# A nanobody against an IstB-like ATP-binding domain

The target was a bacterial IstB-like ATP-binding domain-containing protein.

Target sequence: MSDTAQAAVIQEHCKELKLAAVVRDYPALCRQARDGGWAYEDLLRELLEAEVTNRRQSTARRLLREAHFPDVKTLEQIDWPALKGVSRPKILEL

Starting nanobody, numbered sequentially along the chain: QVQLQESGGGLVQPGGSLRLSCAASGTEVSSSYMGWYRQAPGKERELVASISRSGYKRYAESVEGRFTISRDNVKNTLYLQMNSLKPEDTAMYYCRDDYSASWGQGTQVTVSS

In silico complex, binder last:
Amino acid sequence: MSDTAQAAVIQEHCKELKLAAVVRDYPALCRQARDGGWAYEDLLRELLEAEVTNRRQSTARRLLREAHFPDVKTLEQIDWPALKGVSRPKILEL
Amino acid sequence: QVQLQESGGGLVQPGGSLRLSCAASGTEVSSSYMGWYRQAPGKERELVASISRSGYKRYAESVEGRFTISRDNVKNTLYLQMNSLKPEDTAMYYCRDDYSASWGQGTQVTVSS
């Protein structure tokens, strides 16, 4: 399989599987692996780590965006005596 | 356009230390896969150290334990700390940005008594 055909297949699979970080980074990572004589498992690990890191960062941005919109009065409207066994500091740590 | 400028090379005695710098522009070292390569006269270029986007570091067996790759995101600079230098470390050292496949001009390291 030619290098161009292989790249097209990799890109198509990454698109279908939603592997945005893998498709972004695999040319650079493959270069490092070739030049560094990596075991195949090392390359696989780095590619997976790139995707995991990317998704973790995307999730954190979404949760932070959603969290900074909670209305302060919503927390004040909570009936604290009715929440027996639930620590207020534990809730606020979220 | 990516530009890479190495500095910090020189002449040093065996057992000595040097710190190489690679000032980058047109790319962000914190968001790239970067590496240091070296080429001795009559030899092929070889990878010495690399750092991944997430900060994972790898070293050639011949330098592991003696060399440390690092980066400073504020200064946008890649470093190679070279300790316990040996005559076989004598080479031209190059910085590379693997995203753009760009090379620096190189800095000479010579280890001689």
């Amino acid at each position: 399989m030619s290098d161009t055909a292989q790249a097209a297949v990799i890109q198509e699979h990454c698109k279908e599987l939603k592997l945005a970080a893998v498709v972004r980074d695999y040319p650079a990572l493959c270069r490092q692996a070739r030049d560094g004589g990596w075991a195949y498992e090392d390359l696989l690990r780095e590619l997976l780590e790139a995707e995991v890191t990317n998704r973790r960062q995307s999730t954190a941005r979404r949760l932070l965006r959603e969290a900074h919109f909670p209305d302060v009065k919503t927390l004040e409207q909570i009936d604290w005596p009715a929440l027996k066994g639930v620590s207020r500091p534990k809730i606020l740590e979220l | 356009q990516v530009q890479l400028q190495e500095s910090g090379g020189g002449l040093v005695q065996p057992g000595g230390s040097l710190r190489l710098s690679c000032a980058a522009s047109g790319t962000e070292v914190s968001s790239s896969y970067m590496g240091w390569y070296r080429q001795a006269p009559g030899k092929e270029r070889e990878l010495v150290a690399s750092i991944s986007r997430s900060g994972y570091k790898r070293y050639a067996e011949s330098v592991e334990g003696r060399f440390t790759i690092s980066r400073d995101n504020v200064k946008n600079t890649l470093y190679l700390q070279m300790n316990s230098l040996k005559p076989e470390d004598t080479a031209m050292y190059y910085c590379r940005d693997d995203y753009s496949a760009s090379w620096g001009q190189g800095t000479q390291v010579t280890v001689s008594s």

All structures and changes in binding described here were computed, not measured.

## 1. Leucine in place of Arg58

Arg58, in the binder's CDR2, lay against the target's Trp38 and formed salt bridges with Asp42 and Glu46, close to the like charge of Arg45. According to the structural model, leucine in its place greatly decreased binding. No reliable pose emerged, so any explanation is tentative: a branched hydrocarbon may have suited these charged surroundings poorly.

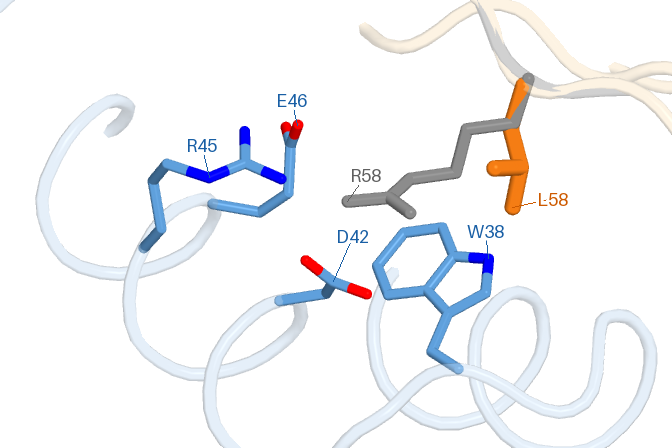
Leucine (orange) in place of Arg58 (gray), laid onto the earlier pose, with the target's Trp38, Asp42, Arg45 and Glu46 (blue). These views use one predicted model apiece and draw its polar contacts as dashes; the discussion ignores those that don't recur across predictions.

## 2. Glycine in place of Arg58

Glycine removed the same arginine side chain altogether, salt bridges included. The change was predicted to help binding greatly, and this mutant became the best design so far.

Gly58 made no lasting contact, but the binder's Tyr56 now reached the target's Trp38, Ser50 met Gln32, and Ser54 hydrogen-bonded to Glu46. In CDR3, Asp98 lost its contacts with the target's Gln32 and moved away from the like charge of Asp35. Removing the arginine probably let its neighbours settle more favorably.

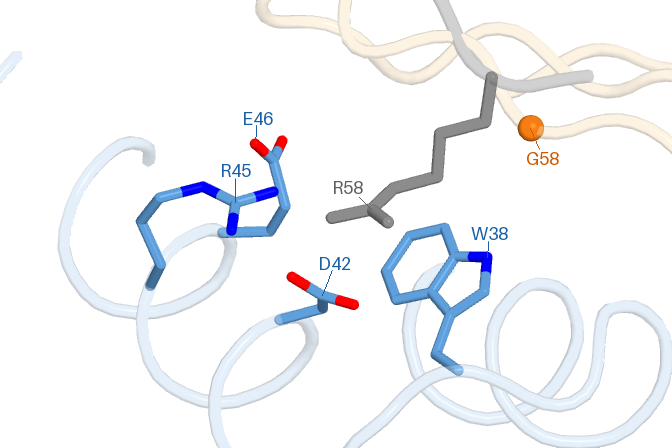
Glycine in place of Arg58, with the target's Trp38, Asp42, Arg45 and Glu46.

## 3. Changes at Ser30, Tyr56, Lys57 and Ala101

This mutant carried aspartate in place of Ser30, histidine in place of Tyr56, threonine in place of Lys57 and glycine in place of Ala101. Only Tyr56 had engaged the target, at Trp38, Arg45 and Glu46. The result was probably a much worse binder.

His56 retained only the Glu46 contact, and the other three positions stayed unengaged. The smaller, more polar ring may have covered this patch less well, although no single change could be blamed.

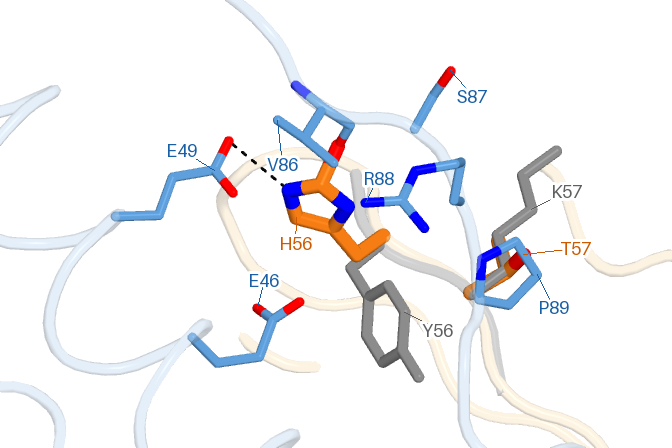
Histidine and threonine in place of Tyr56 and Lys57, with the old binder laid onto the new pose and the target's Glu46, Glu49 and Val86 to Pro89.

## 4. Phenylalanine in place of Tyr56

Phenylalanine removed just the hydroxyl from the ring resting on the target's Trp38, Arg45 and Glu46. In the model, binding was essentially unaffected, and the tyrosine stayed. Phe56 kept all three contacts and added Asp42, suggesting that the ring mattered more than its hydroxyl.

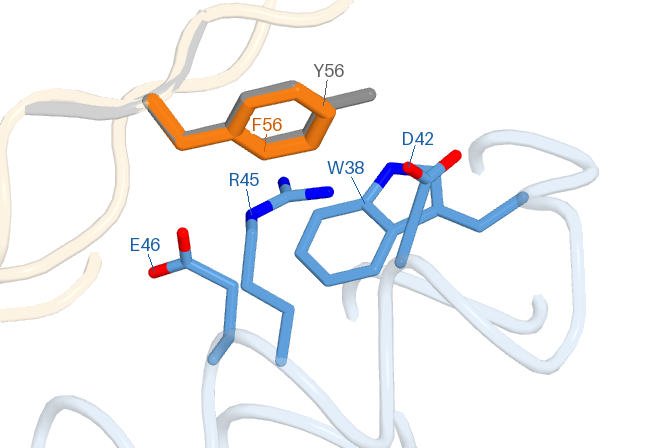
Phenylalanine in place of Tyr56, with the target's Trp38, Asp42, Arg45 and Glu46.

## 5. Lysine in place of Ser54

Ser54 of CDR2 hydrogen-bonded to the target's Glu46. The change to lysine was predicted to hurt binding severely, and no dependable pose was found. A positive charge might seem suited to a glutamate, but the long side chain probably could not reproduce serine's short-range bond.

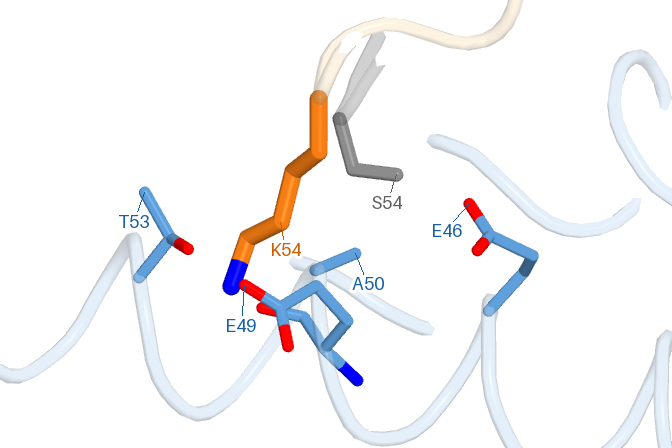
Lysine in place of Ser54, laid onto the earlier pose, with the target's Glu46, Glu49, Ala50 and Thr53.

## 6. Threonine in place of Ser52

Ser52 supplied a second CDR2 hydrogen bond to the target's Glu46. Threonine here was probably a neutral change, and it was not carried forward. Thr52 preserved the bond and packed against Trp38 and Glu46, while the binder's Tyr99 lost its packing on Asp25. There was apparently room for a methyl group, but no net reward.

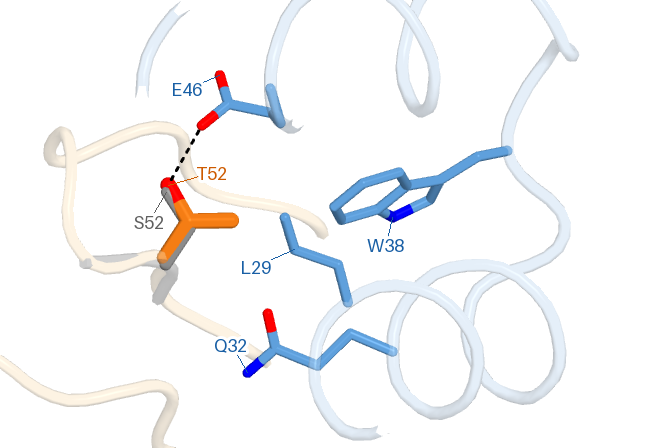
Threonine in place of Ser52, with the target's Leu29, Gln32, Trp38 and Glu46.

## 7. Tryptophan in place of Tyr56

Tryptophan put a larger ring system where tyrosine met the target's Trp38, Arg45 and Glu46. According to the model, it decreased binding. Trp56 touched the same four residues as phenylalanine had, so contacts alone did not explain the loss. Its bulk may have fitted less comfortably.

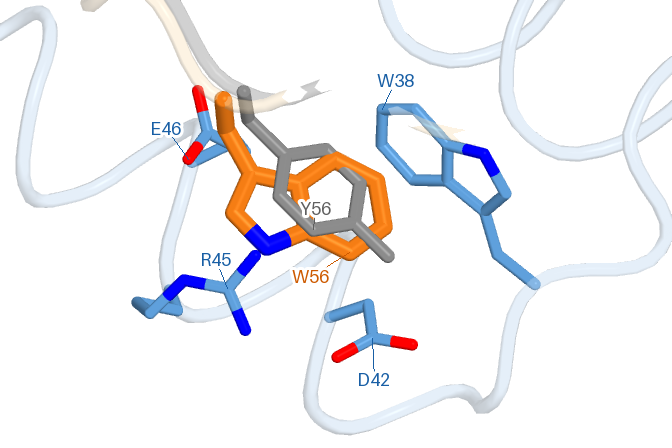
Tryptophan in place of Tyr56, with the target's Trp38, Asp42, Arg45 and Glu46.

## 8. Phenylalanine in place of Tyr33

Tyr33, in CDR1, lay along the target's Asp25, Ala28, Leu29 and Gln32 and hydrogen-bonded to Asp25. The change to phenylalanine hurt predicted binding.

The ring kept its packing, but the hydrogen bond disappeared. The binder's Tyr99 also lost its bond to Arg24 and its packing on Asp25, although Arg53 gained a salt bridge to Asp25. Unlike the hydroxyl of Tyr56, this one appeared to be a useful anchor.

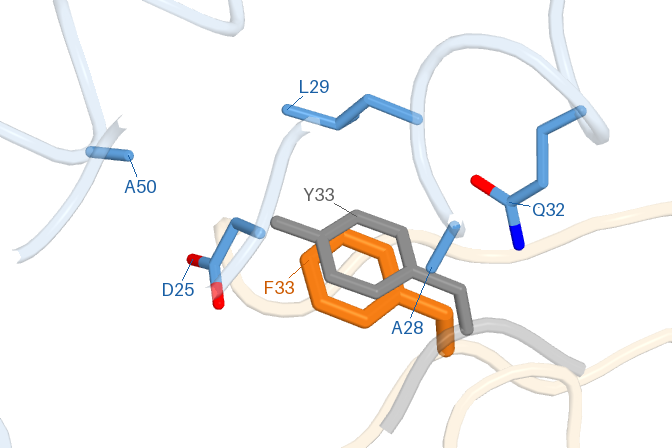
Phenylalanine in place of Tyr33, with the target's Asp25, Ala28, Leu29, Gln32 and Ala50.

## 9. Asparagine in place of Ser52

Asparagine substituted an amide for the hydroxyl that bonded to the target's Glu46. This was probably a far worse binder, and it could not be placed with confidence. Since threonine had been tolerated, the site seemed to need a hydroxyl close to the backbone, and polarity alone was not enough.

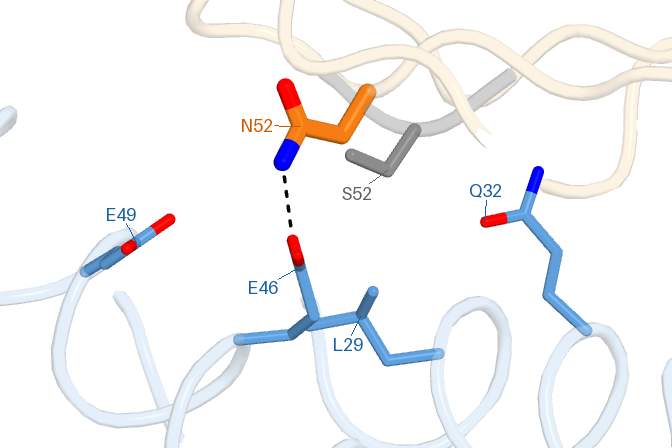
Asparagine in place of Ser52, with the target's Leu29, Gln32, Glu46 and Glu49.

## 10. Arginine in place of Tyr99

Tyr99, in CDR3, hydrogen-bonded to the target's Arg24 and Asp25 and rested against the latter. In the model, arginine sharply decreased binding. Arg99 found no stable partner, and new contacts from the binder's Ser54 to Glu49 and Asp98 to Gln32 did not compensate. A long, positive side chain was plausibly unwelcome near the target's Arg24 and Arg31.

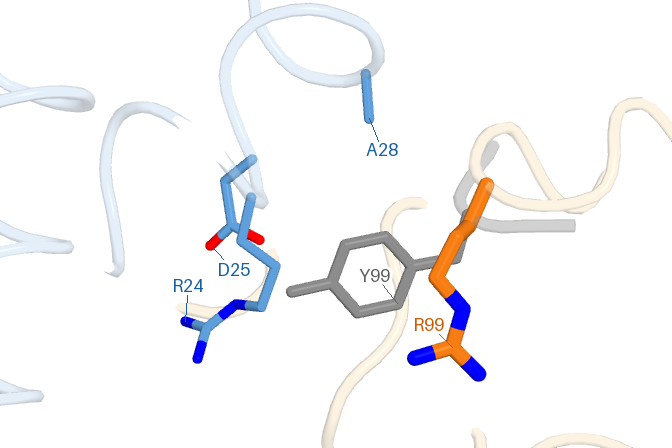
Arginine in place of Tyr99, with the target's Arg24, Asp25 and Ala28.

## 11. Changes at Tyr56, Gly58, Asp98 and Ala101

This mutant combined phenylalanine in place of Tyr56, lysine in place of Gly58, phenylalanine in place of Asp98 and glutamate in place of Ala101. Tyr56 had covered the target's Trp38, Arg45 and Glu46, and Asp98 had touched Ala28 and formed a salt bridge with Arg31. The other two had no steady contacts. Together the changes helped predicted binding, and all four passed into the best design so far.

Phe56 added Asp42, and Lys58 lay against Trp38. Phe98 covered Ala28, Arg31 and Gln32, with a backbone hydrogen bond to Arg31, while Glu101 took over the salt bridge. The binder's Arg96 paired with Asp35, and Ser50 loosened from Gln32. CDR3 may have profited from having both a ring for packing and an acid for charge pairing, but no change could be credited individually. Phe56 alone had been neutral.

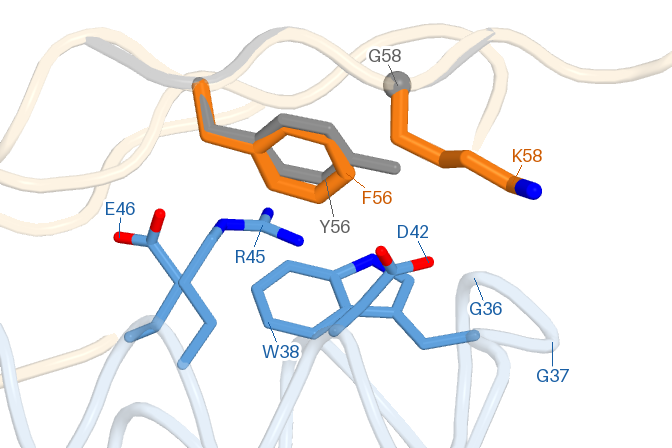
Phenylalanine and lysine in place of Tyr56 and Gly58, with the old binder laid onto the new pose and the target's Trp38, Asp42, Arg45 and Glu46.

## 12. Changes at Ser31, Ser50, Ser54 and Phe98

Asparagine was put in place of Ser31, glycine in place of both Ser50 and Ser54, and methionine in place of Phe98. Ser31 had no steady contact, and Ser50 only grazed the target's Gln32 and Trp38. Ser54 bonded to Glu46 and touched Glu49, while Phe98 covered Ala28, Arg31 and Gln32. The mutant was probably a worse binder.

Met98 reproduced the ring's contacts, Asn31 stayed unengaged and Gly50 still brushed Gln32, but Gly54 lost both its partners. The missing bond to Glu46 was a plausible cause, though it was not tested alone.

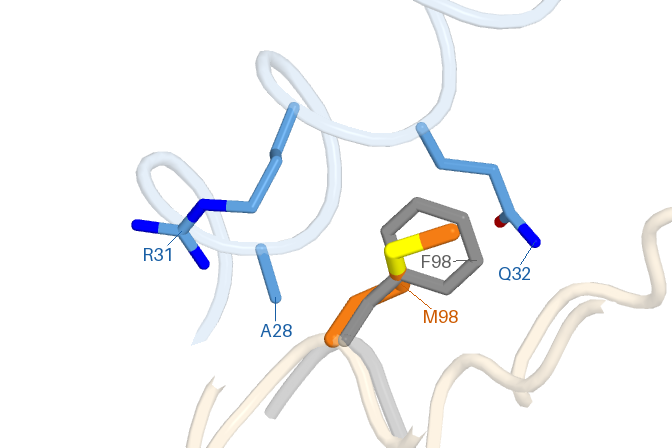
Methionine in place of Phe98, with the target's Ala28, Arg31 and Gln32.

## 13. Changes at Ser31, Ser32, Ser50 and Phe98

Here glycine stood in place of Ser31, phenylalanine in place of Ser32, and leucine in place of both Ser50 and Phe98. The two CDR1 serines had been unengaged, Ser50 had skimmed the target's Gln32 and Trp38, and Phe98 had spanned Ala28, Arg31 and Gln32. According to the model, the combination decreased binding.

Leu98 no longer reached Ala28. Leu50 packed against Gln32 and Asp35, but the binder's Leu47 lost Asp35, and Lys58 shifted from Trp38 to Gly36. Added bulk at position 50 may have displaced these neighbours, although the four effects could not be separated.

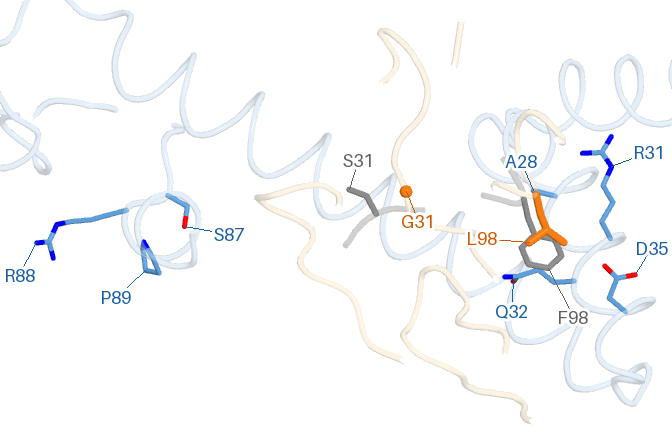
Leucine in place of Phe98 and glycine in place of Ser31, with the target's Ala28, Arg31, Gln32, Asp35 and Ser87 to Pro89.

## 14. Changes at Ser31, Tyr33, Ser52 and Arg53

This mutant had aspartate in place of Ser31, phenylalanine in place of Tyr33, proline in place of Ser52 and tyrosine in place of Arg53. Ser31 had been free of the target, Tyr33 and Ser52 had bonded to its Asp25 and Glu46 respectively, and Arg53 had sat near the like charge of Arg24. The changes were predicted to hurt binding badly.

Both hydrogen bonds vanished and the pose shifted, breaking the backbone bonds from the binder's Met34 and Ile51 to the target's Gln32. New contacts, including Tyr53 against Arg24 and a salt bridge from Lys58 to Glu46, did not make up the loss. Removing two anchoring hydroxyls probably contributed.

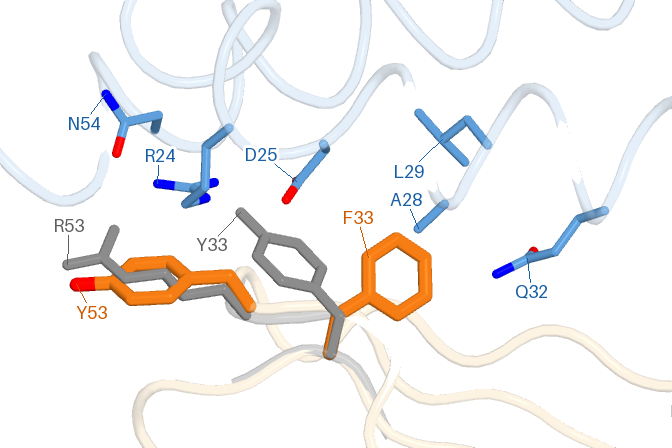
Phenylalanine and tyrosine in place of Tyr33 and Arg53, with the old binder laid onto the new pose and the target's Arg24, Asp25, Ala28, Leu29 and Gln32.

## 15. Changes at Arg53, Ser54, Phe56 and Tyr99

Histidine was put in place of both Arg53 and Tyr99, arginine in place of Ser54, and valine in place of Phe56. Arg53 had been near the target's Arg24, and Ser54 had engaged Glu46 and Glu49. Phe56 had covered Trp38, Asp42, Arg45 and Glu46, and Tyr99 had rested on Arg24 and Asp25. This was probably a far worse binder.

His53 touched Ala50, and His99 bonded to Asp25. However, Arg54 lay against Glu49 and Thr53 without bonding to Glu46, Val56 scarcely reached the target, and both backbone bonds to Gln32 were lost. The result was consistent with a need for a short hydroxyl at position 54 and a ring at 56, without isolating either.

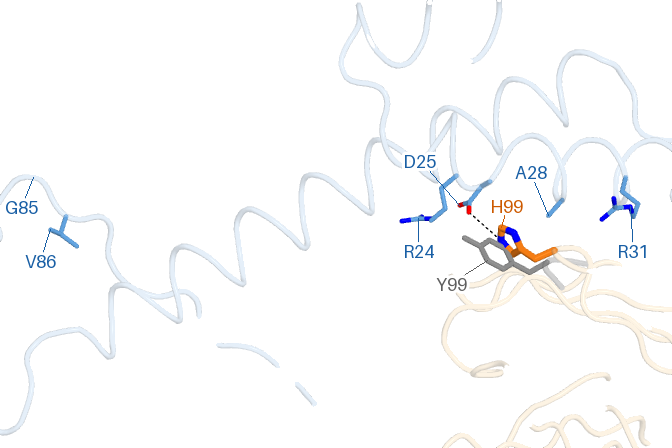
Histidine in place of Tyr99, with the target's Arg24, Asp25, Ala28 and Arg31.

## 16. Alanine in place of Arg96

Arg96, in CDR3, formed a salt bridge with the target's Asp35 while lying near the like charge of Arg31. In the model, alanine left binding about the same, and the arginine was retained. Ala96 made no lasting contact, so the lost attraction and the relieved repulsion may have roughly cancelled.

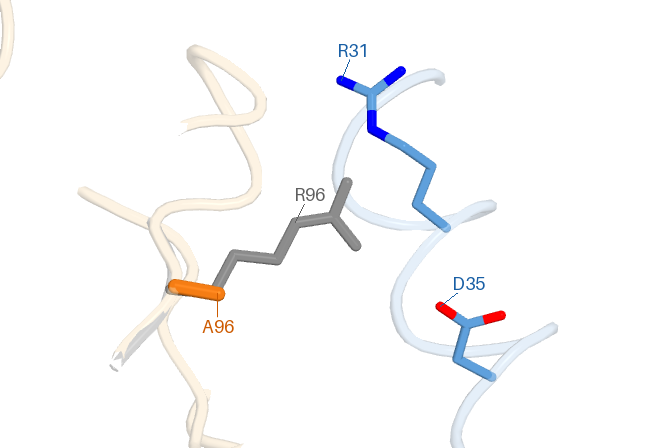
Alanine in place of Arg96, with the target's Arg31 and Asp35.

## 17. Threonine in place of Tyr99

In the best design so far, Tyr99 rested on the target's Arg24 and Asp25 without hydrogen-bonding to them. The change to threonine helped predicted binding and was kept. Thr99 only grazed Ala28 and Arg31, so new contacts did not explain the gain. A small, uncharged residue may have been easier to accommodate beside Phe98.

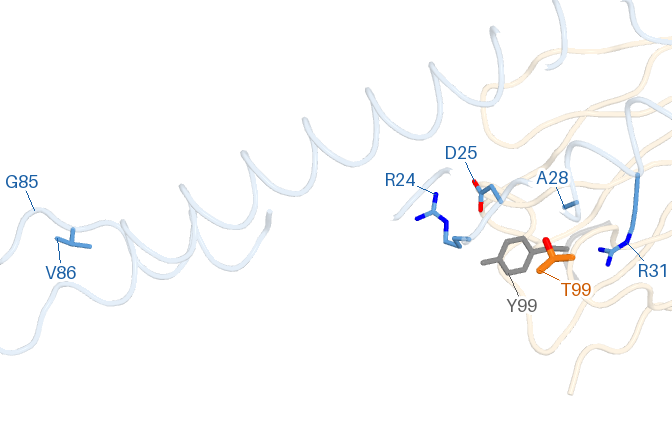
Threonine in place of Tyr99, with the target's Arg24, Asp25, Ala28 and Arg31.

## The final design

Mutant 17 was the best overall, with a confidently modelled interface and far better predicted binding than the starting nanobody. It differed from the start in carrying Phe56, Lys58, Phe98, Thr99 and Glu101.

Final sequence: QVQLQESGGGLVQPGGSLRLSCAASGTEVSSSYMGWYRQAPGKERELVASISRSGFKKYAESVEGRFTISRDNVKNTLYLQMNSLKPEDTAMYYCRDFTSESWGQGTQVTVSS

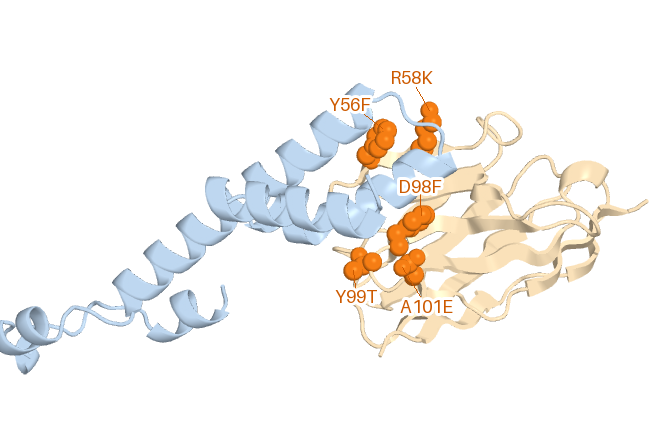
The final complex, with the target in pale blue, the binder in pale orange and the side chains that differ from the start as orange spheres.

## What the target wants from a binder

Along the target's helix from Arg24 to Asp35, the predictions favored tyrosine at binder position 33, packing on the helix and bonding to Asp25. The best design also held Gln32 through the backbone of Met34 and Ile51, and Asp35 through the framework residues Tyr37 and Leu47, while Arg96 proved dispensable. A ring at 98 and an acid at 101 appeared to suit Arg31, although they were introduced only as part of a group. Beside them, position 99 did best with a small, neutral threonine.

Around the target's Trp38 and Glu46, the predictions favored short hydroxyl side chains bonding to Glu46: serine or threonine at binder position 52 and serine at 54. Position 56 preferred phenylalanine or tyrosine. Position 58 needed no salt bridge, since glycine far outperformed arginine and lysine served in the final combination.

The predictions argued against removing the Tyr33 hydroxyl, and against asparagine at 52, long basic residues at 54, tryptophan at 56, leucine at 58 and arginine at 99. The two combinations that broke the backbone bonds to the target's Gln32 also fared very poorly, despite the new contacts they made.